# Shaping a nanobody for a Pseudomonas I78 family protein

The starting design is a 124-residue nanobody with no reliably predicted position on its target, a peptidase inhibitor I78 family protein from Pseudomonas. All structures and binding effects described here are computed, and none has been measured.

Target sequence, possibly one domain of the protein: MREDDPARFGPFSLTRKISMTNEEVLQTLAHLVGTRYVPELKGTICALTGRTRVVGPNEMSTRDYDAERIQIKADADLMIQSFAFN

Starting nanobody: QWQLVESGGGLVQAGGSLRLSCTASGRTFSIAIMGWYRQTAGNEREWVAYINTGGNANYADSVKGRFTISRDNAKNTVYLQMNSLKPEDTAVYYCAASSPSSGLLRTPDNVSSWGQGTPVTVSS

Co-folded model of the target and the binder:
Amino acid sequence: MREDDPARFGPFSLTRKISMTNEEVLQTLAHLVGTRYVPELKGTICALTGRTRVVGPNEMSTRDYDAERIQIKADADLMIQSFAFN
Amino acid sequence: QWQLVESGGGLVQAGGSLRLSCTASGRTFSIAIMGWYRQTAGNEREWVAYINTGGNANYADSVKGRFTISRDNAKNTVYLQMNSLKPEDTAVYYCAASSPSSGLLRTPDNVSSWGQGTPVTVSS
């Protein structure tokens, strides 16, 4: 049984596990969907999420699989459509 | 999935105004891209407007300047203020929600949750 009960997190707290889940990343980045992509946004996303691997729209790099890497999806006008993880 | 409940529809004279409301529950509202679609009998649902989590709004050309979408995150509610209504605005209006991983609400394929609809009739 796992709940956010302070008594369960007493002296053996797991607060040092501060990395965001992909769902928490989506929550953090939600306000960007429907806004125009600019290259400076990659650094902002790294700072907001703690993720180090962020790929902009239409970037041509060879990619390995990485479930924590953020992929920025945009349309032809650079309007951000969604975020994916791979 | 969000549960979405619309209200505020009804009968109004051409040139008049209505405000639609949609209250969301069941999932975090602050991540939802919220929007409105409308549908007449025998036709596909037509996108009207959406608003992202930061308040950035987009409108179909047919409603620009007459309709305003807004949101109140404290009340888990999105609004559609419809001014200068025309008979061609007559439709069932549907609240729609999507997530940041599903995409923008310009296509019904991106919609994660639909409301049941609220009918709007604009008489001459």
């Amino acid at each position: 049984m796992r709940e956010d009960d302070p008594a369960r997190f007493g002296p053996f707290s797991l607060t040092r596990k501060i990395s965001m889940t992909n769902e928490e990343v989506l929550q953090t980045l939600a306000h960007l969907v429907g806004t125009r992509y600019v290259p400076e946004l990659k650094g902002t996303i790294c700072a907001l999420t703690g993720r180090t691997r962020v790929v902009g729209p239409n970037e041509m790099s060879t990619r390995d699989y990485d479930a924590e890497r953020i992929q920025i999806k945009a349309d032809a006008d650079l309007m951000i459509q969604s975020f994916a993880f791979n | 999935q969000w549960q979405l409940v619309e209200s505020g529809g009804g009968l109004v004279q051409a040139g008049g105004s209505l405000r639609l409301s949609c209250t969301a529950s069941g999932r975090t509202f602050s991540i939802a891209i919220m929007g409105w679609y409308r549908q007449t009998a025998g036709n596909e649902r037509e996108w009207v407007a959406y608003i992202n989590t930061g308040g950035n709004a987009n409108y179909a050309d047919s409603v620009k300047g007459r309709f305003t979408i807004s949101r109140d995150n404290a009340k888990n509610t999105v609004y559609l203020q419809m001014n200068s209504l025309k008979p061609e605005d007559t439709a069932v209006y549907y609240c729609a929600a999507s997530s940041p991983s599903s995409g923008l609400l310009r296509t019904p394929d991106n919609v994660s949750s639909w409301g049941q609809g609220t009918p709007v009739t604009v008489s001459s």

Numbering runs sequentially along each chain, without an antibody scheme. All replacements are in the nanobody's binding loops, CDR1, CDR2 and CDR3. Each design is made from, and compared with, the best so far, called the working design.

## Design 1: tyrosine in place of Leu104

What does an aromatic side chain do at this CDR3 position?

Result: It comes out about level in the prediction. Tyr104 rests against the target's Gln81, whereas leucine has no dependable contacts to compare. That contact brings no clear advantage, so Leu104 stays.

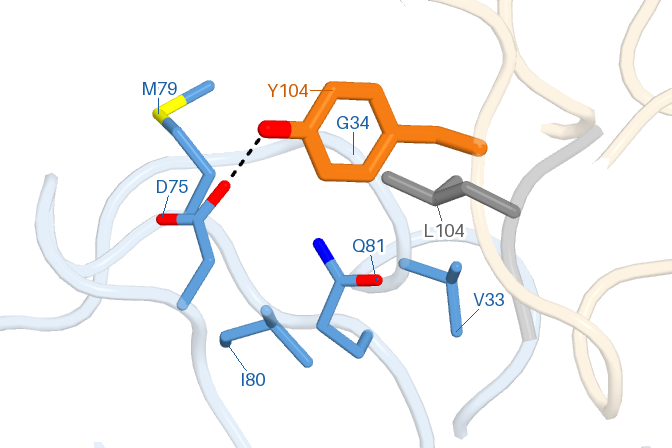
Tyrosine (new side chain, orange) in place of Leu104 (old, gray), with target residues (blue) including Val33, Gly34 and Gln81. Only one of the repeated predictions is pictured each time, with dashes for its possible hydrogen bonds; only those that persist from model to model count as bonds in the text.

## Design 2: alanine in place of Ile33, phenylalanine in place of Leu104

Does trimming a CDR1 side chain while enlarging one in CDR3 help?

Result: The pair comes out behind in the prediction. The nanobody's placement is uncertain both before and after, so contacts cannot explain the loss.

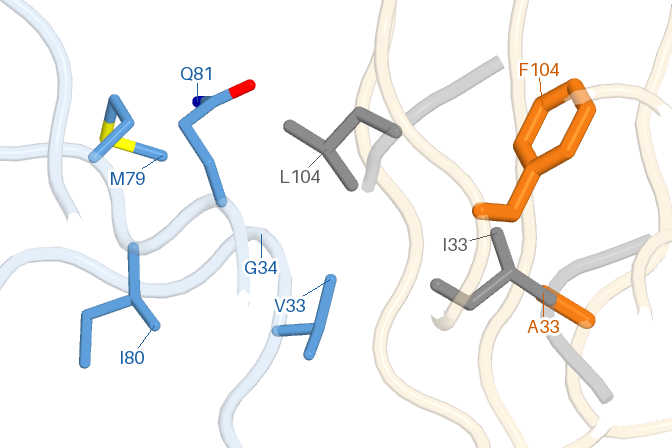
Alanine and phenylalanine in place of Ile33 and Leu104, with target Val33, Met79 and Gln81.

## Design 3: phenylalanine in place of Asn52, threonine in place of Gly54

How does CDR2 fare with two bulkier residues?

Result: The prediction puts this design behind. A polar amide gives way to a ring and a flexible glycine to a branched residue, but no trustworthy complex emerges to show which matters.

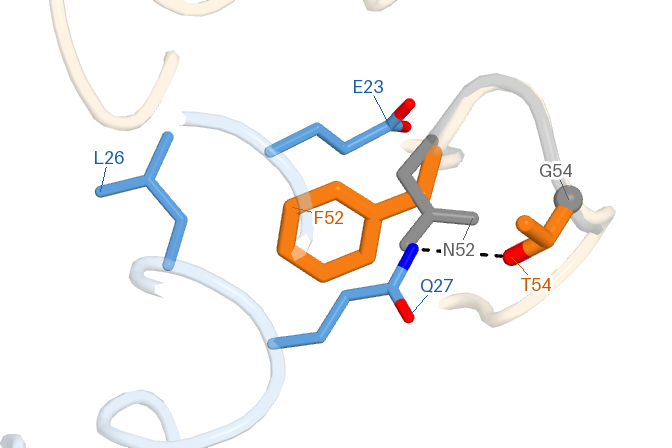
Phenylalanine and threonine in place of Asn52 and Gly54, the old binder overlaid on the new pose, with target Glu23, Leu26 and Gln27.

## Design 4: isoleucine in place of Pro100, valine in place of Gly103

Do branched, hydrophobic residues suit CDR3?

Result: They come out behind in the prediction, and the docking remains unresolved. Proline and glycine both have unusual backbone preferences, so replacing them may alter the loop's shape.

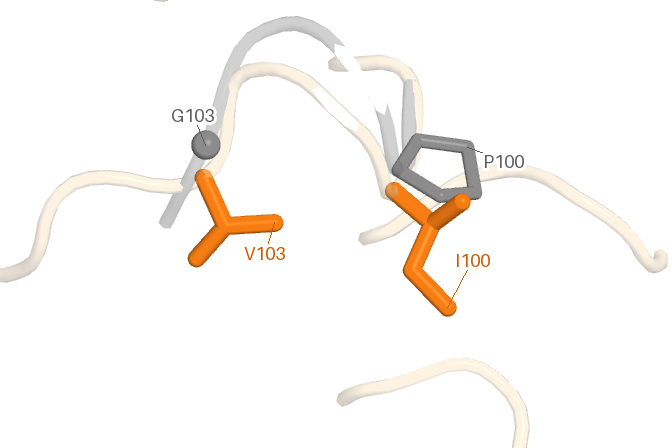
Isoleucine and valine in place of Pro100 and Gly103, the old binder overlaid on the new pose, with no target residue near enough to draw.

## Design 5: isoleucine in place of Gly54

What follows from giving this CDR2 position a hydrophobic side chain?

Result: This version comes out ahead in the prediction and becomes the working design. The previously unsettled nanobody now has a defined position, with Ile54 against His31 on a target helix. Isoleucine probably supplies a nonpolar surface for the histidine ring that glycine cannot offer.

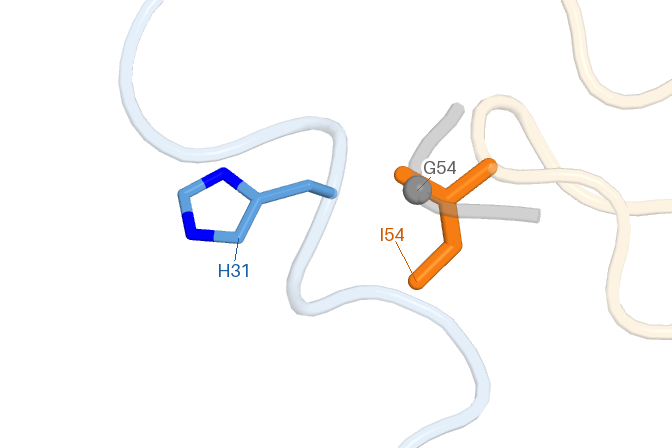
Isoleucine in place of Gly54, with target His31.

## Design 6: valine in place of Ile31, arginine in place of Ser101

How does a shorter CDR1 side chain combine with a long, charged one in CDR3?

Result: The combination comes out far behind in the prediction. In the working design, Ile31 touches target Gln27 and Ser101 touches target Leu26, both on the helix. The variant has no reliable placement, and neither replacement can be singled out.

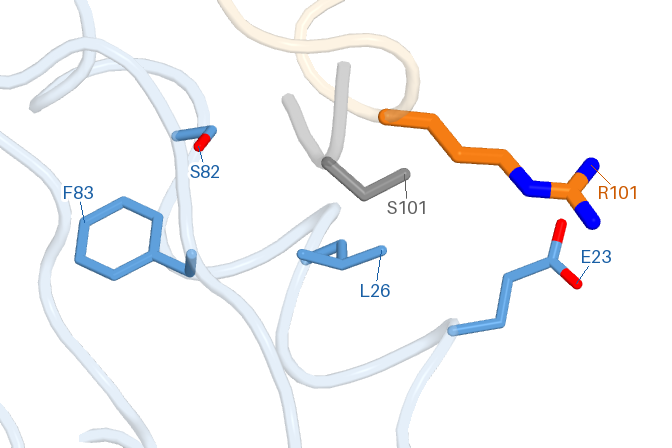
Arginine in place of Ser101, with target Glu23, Leu26 and Phe83.

## Design 7: valine in place of both Asn56 and Ser101

What if a polar residue in each of CDR2 and CDR3 turns hydrophobic?

Result: In the prediction, this design falls behind. Asn56 only grazes target Gly34 and Thr35, while Ser101 lies against target Leu26. With the valines the docking becomes uncertain, leaving the cause open.

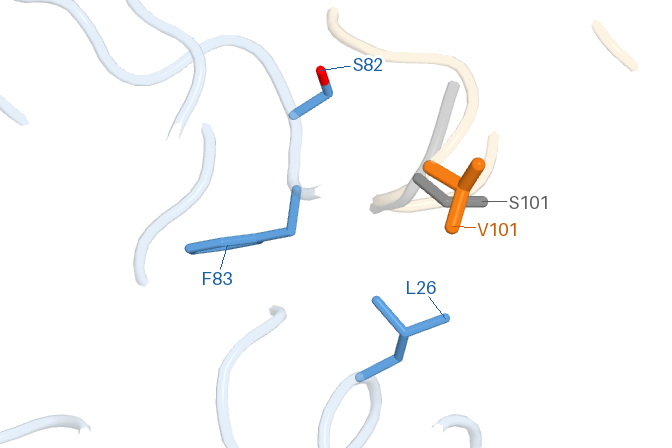
Valine in place of Ser101, with target Leu26, Ser82 and Phe83.

## Design 8: glutamine in place of Gly103

Can this CDR3 position use a long, polar side chain?

Result: Glutamine comes out far behind in the prediction. Gly103 just brushes Gln81 and Ser82 on a target strand, yet replacing it alone unsettles the complex. The loop may need glycine's small size or backbone freedom to lie beside that strand.

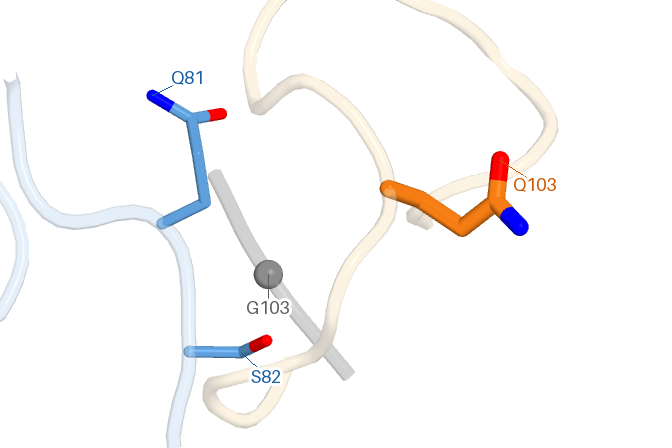
Glutamine in place of Gly103, overlaid on the earlier design's pose, with target Gln81 and Ser82.

## Design 9: tyrosine in place of Asn52, alanine in place of Gly103

What comes of adding a ring in CDR2 and a methyl group in CDR3?

Result: The prediction leaves this design far behind, without a dependable position. Asn52 hydrogen-bonds to the backbone of target Val33, a bond the longer tyrosine is unlikely to reproduce. Losing glycine beside the target strand could also contribute.

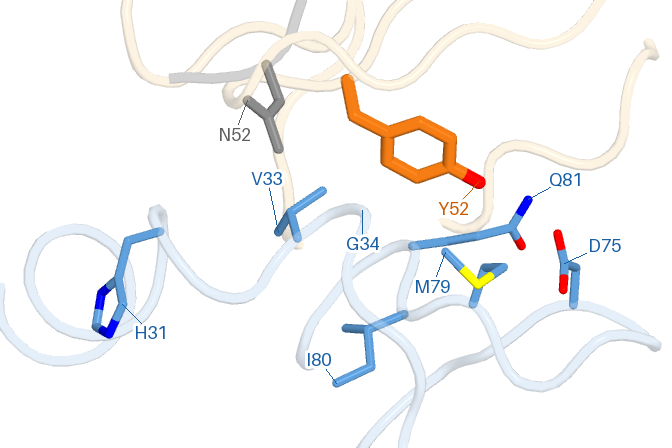
Tyrosine in place of Asn52, with target His31, Val33 and Gly34.

## Design 10: asparagine in place of Pro100, valine in place of Ser101

How does CDR3 respond when these neighbors change together?

Result: The design comes out far behind in the prediction. Pro100 sits against target Ala30 and forms a backbone-to-backbone hydrogen bond with target Phe83, while Ser101 meets target Leu26. The variant cannot be placed with confidence, perhaps because proline's rigid ring helps align this segment, though valine may share the blame.

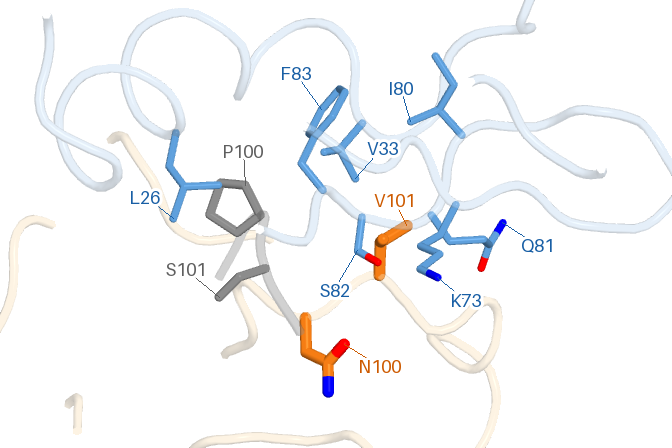
Asparagine and valine in place of Pro100 and Ser101, overlaid on the earlier design's pose, with target Leu26, Val33 and Phe83.

## Design 11: arginine in place of Ser101, aspartate in place of Ser112

What do two oppositely charged replacements do in CDR3?

Result: They come out ahead in the prediction, and both join Ile54 in the working design. Arg101 keeps serine's contact with target Leu26 and also reaches target Phe85, plausibly because its long side chain can lie along nonpolar surfaces. Position 112 has no lasting target contact before or after. Arginine is the visible change at the interface, but it is not tested alone and also appears in design 6, so the credit belongs to the pair.

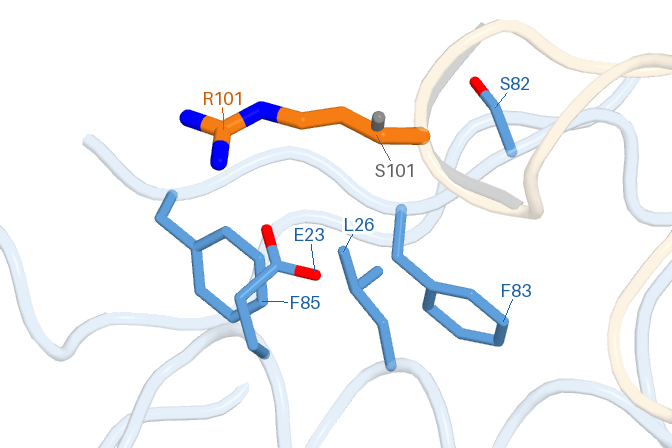
Arginine in place of Ser101, with target Leu26, Phe83 and Phe85.

## Design 12: isoleucine in place of Thr53, arginine in place of Asn58

Does CDR2 benefit from a hydrophobic residue and a positive charge?

Result: This pair lands far behind in the prediction. Thr53 hydrogen-bonds to the backbone of target Ala30, whereas Ile53 only presses against target Ala30 and His31. Arg58 skims target Met79, where asparagine has no steady partner, and the nanobody's Leu104 gains contact with that methionine. The lost hydrogen bond may outweigh these additions.

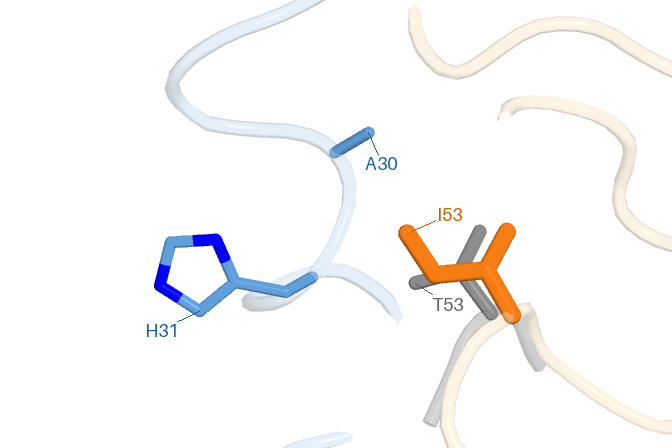
Isoleucine in place of Thr53, with target Ala30 and His31.

## Design 13: aspartate in place of Thr53, isoleucine in place of Leu104

How does an acid in CDR2 fare alongside altered branching in CDR3?

Result: Together they come out far behind in the prediction, with no settled complex. Beforehand, Thr53 bonds to target Ala30, and Leu104 nestles against target Val33, Gly34 and Gln81, sharing a backbone hydrogen bond with the last. Aspartate lacks threonine's hydroxyl donor and isoleucine branches nearer the backbone, so either could disturb the fit.

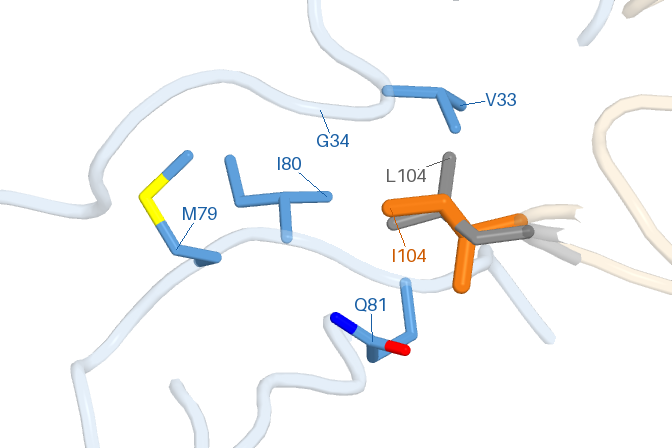
Isoleucine in place of Leu104, with target Val33, Gly34 and Gln81.

## Design 14: valine in place of Ile31, leucine in place of Ile33

Do two conservative replacements in CDR1 matter?

Result: The prediction puts them ahead, and both enter the working design. Position 31 still touches target Gln27 and Ala30, and position 33 still touches target Val33, so the contacts do not explain the gain. Val31 and Arg101, which fare poorly together in design 6, now coexist, suggesting that their effect depends on the surrounding sequence.

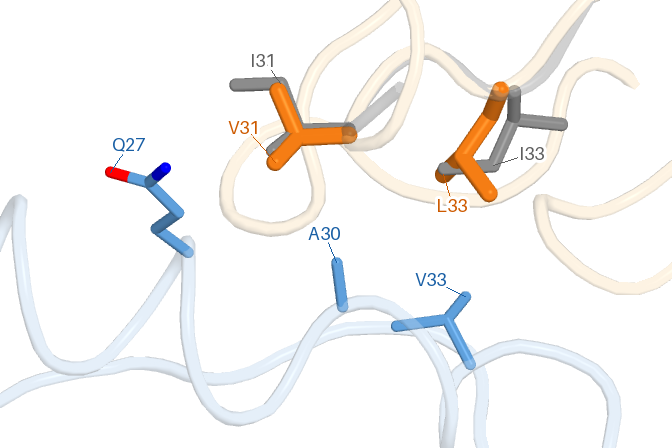
Valine and leucine in place of Ile31 and Ile33, with target Gln27, Ala30 and Val33.

## Design 15: leucine in place of Pro100, serine in place of Gly103

What happens when CDR3 takes a larger hydrophobic residue and a small polar one?

Result: The design comes out far behind in the prediction and loses its defined position. Pro100's contacts with target Ala30 and Phe83, and Gly103's light touch on the strand, have no reliable counterparts. Altered loop shape is again a plausible cause.

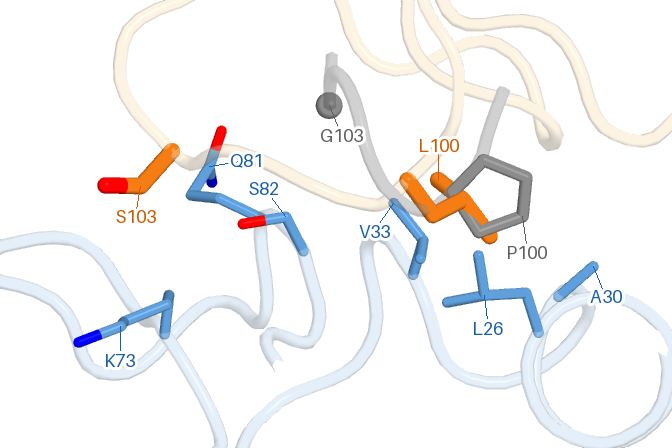
Leucine and serine in place of Pro100 and Gly103, with target Ala30, Gln81 and Ser82.

## Design 16: glycine in place of Ile54, serine in place of Arg101

What does restoring two starting residues, in CDR2 and CDR3, do?

Result: It sends the design far behind in the prediction. Gly54 scarcely reaches target His31, Ser101 keeps target Leu26 but loses Phe85, and Val31 parts from target Ala30. New hydrogen bonds link the nanobody's Ser30 to target Gln27, and its Asn52 and Thr53 to the backbone of target His31. They apparently cannot make up for the lost packing.

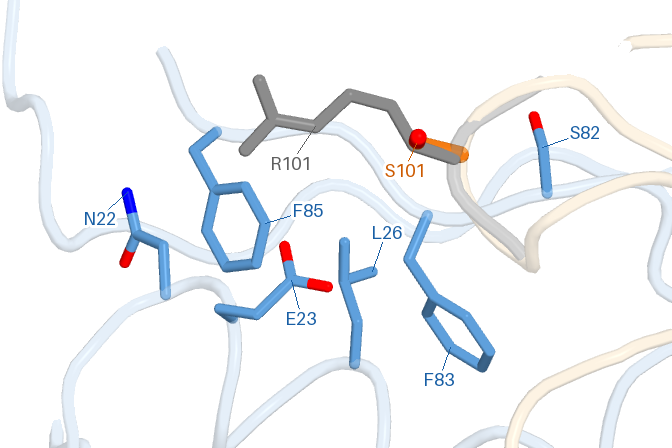
Serine in place of Arg101, with target Leu26, Phe83 and Phe85.

## Design 17: isoleucine in place of Thr53

How does this CDR2 replacement fare alone?

Result: It comes out far behind in the prediction. The hydrogen bond to target Ala30's backbone gives way to packing against target Ala30 and His31, and the nanobody's Val31 loses its contact with that alanine. Both side chains are branched, so threonine's hydroxyl, perhaps with its smaller size, is the likely advantage.

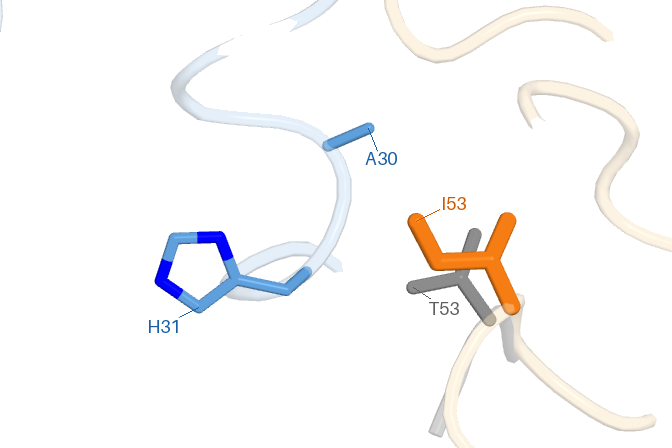
Isoleucine in place of Thr53, with target Ala30 and His31.

## Design 18: leucine in place of Asn56, methionine in place of Pro100

Do flexible, hydrophobic side chains suit these CDR2 and CDR3 sites?

Result: The prediction places them far behind, with the docking in doubt. Asn56 merely skirts target Gly34 and Thr35, while Pro100 engages both target Ala30 and Phe83. Losing proline is therefore the likelier cause, although no design isolates it.

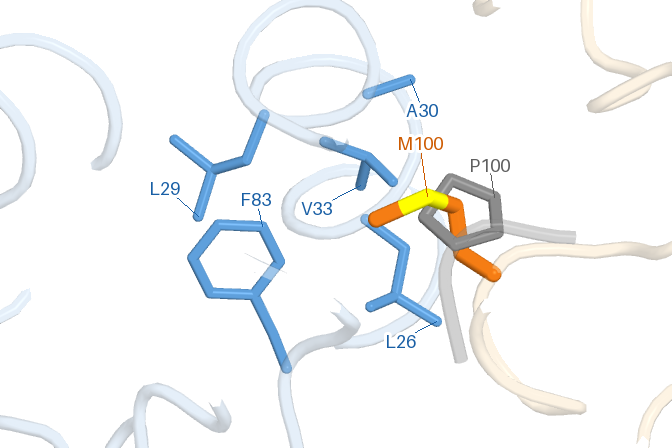
Methionine in place of Pro100, with target Leu26, Ala30 and Phe83.

## Design 19: arginine in place of Asn58

What does this positive charge in CDR2 do alone?

Result: It comes out about level in the prediction and is not kept. Asn58 has no persistent target contact, and Arg58 only grazes target Met79. Together with design 17, this points to Ile53 as the source of the loss in design 12.

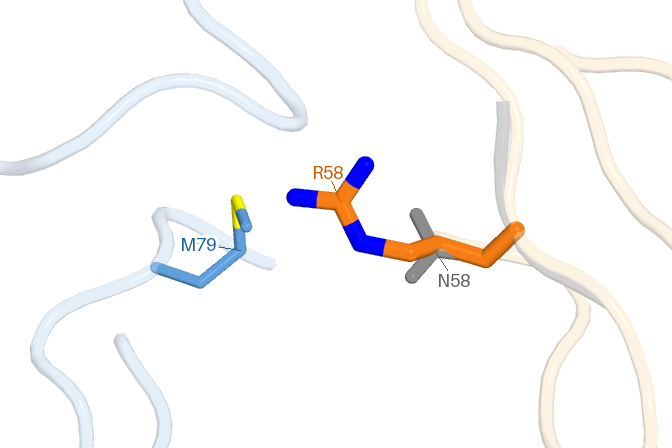
Arginine in place of Asn58, with target Met79.

## What this target wants from a binder

Design 14 is the best overall, far ahead of the start in the prediction and with a confidently modelled interface. It carries Val31, Leu33, Ile54, Arg101 and Asp112.

Final nanobody: QWQLVESGGGLVQAGGSLRLSCTASGRTFSVALMGWYRQTAGNEREWVAYINTIGNANYADSVKGRFTISRDNAKNTVYLQMNSLKPEDTAVYYCAASSPRSGLLRTPDNVDSWGQGTPVTVSS

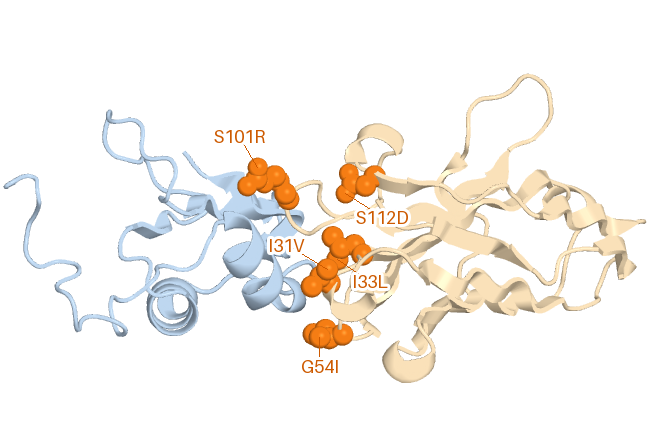
The final complex, with the target pale blue, the nanobody pale orange and side chains that differ from the start as orange spheres.

The predictions favor a binder that covers the target's helix and the adjoining loop and strand. In CDR1, they favor aliphatic side chains: Val31 against target Gln27 and Ala30, and Leu33 against target Val33. In CDR2, they favor compact polar residues, Asn52 and Thr53, bonding to the target backbone at Val33 and Ala30 respectively. Beside these, hydrophobic Ile54 covers target His31, the only gain traced to a single replacement.

In CDR3, the favored arrangement has Pro100 and Leu104 combining nonpolar packing with backbone hydrogen bonds to target Phe83 and Gln81. Between them, the long Arg101 spans target Leu26 and Phe85, and position 103 remains glycine.

The predictions argue against trading Thr53's hydrogen bond for hydrophobic bulk, or shrinking positions 54 and 101 together. Every design that replaces Asn52, Pro100 or Gly103 also falls behind, though only Gly103 is tested alone. That glycine suggests that even a residue making little contact can be costly to replace.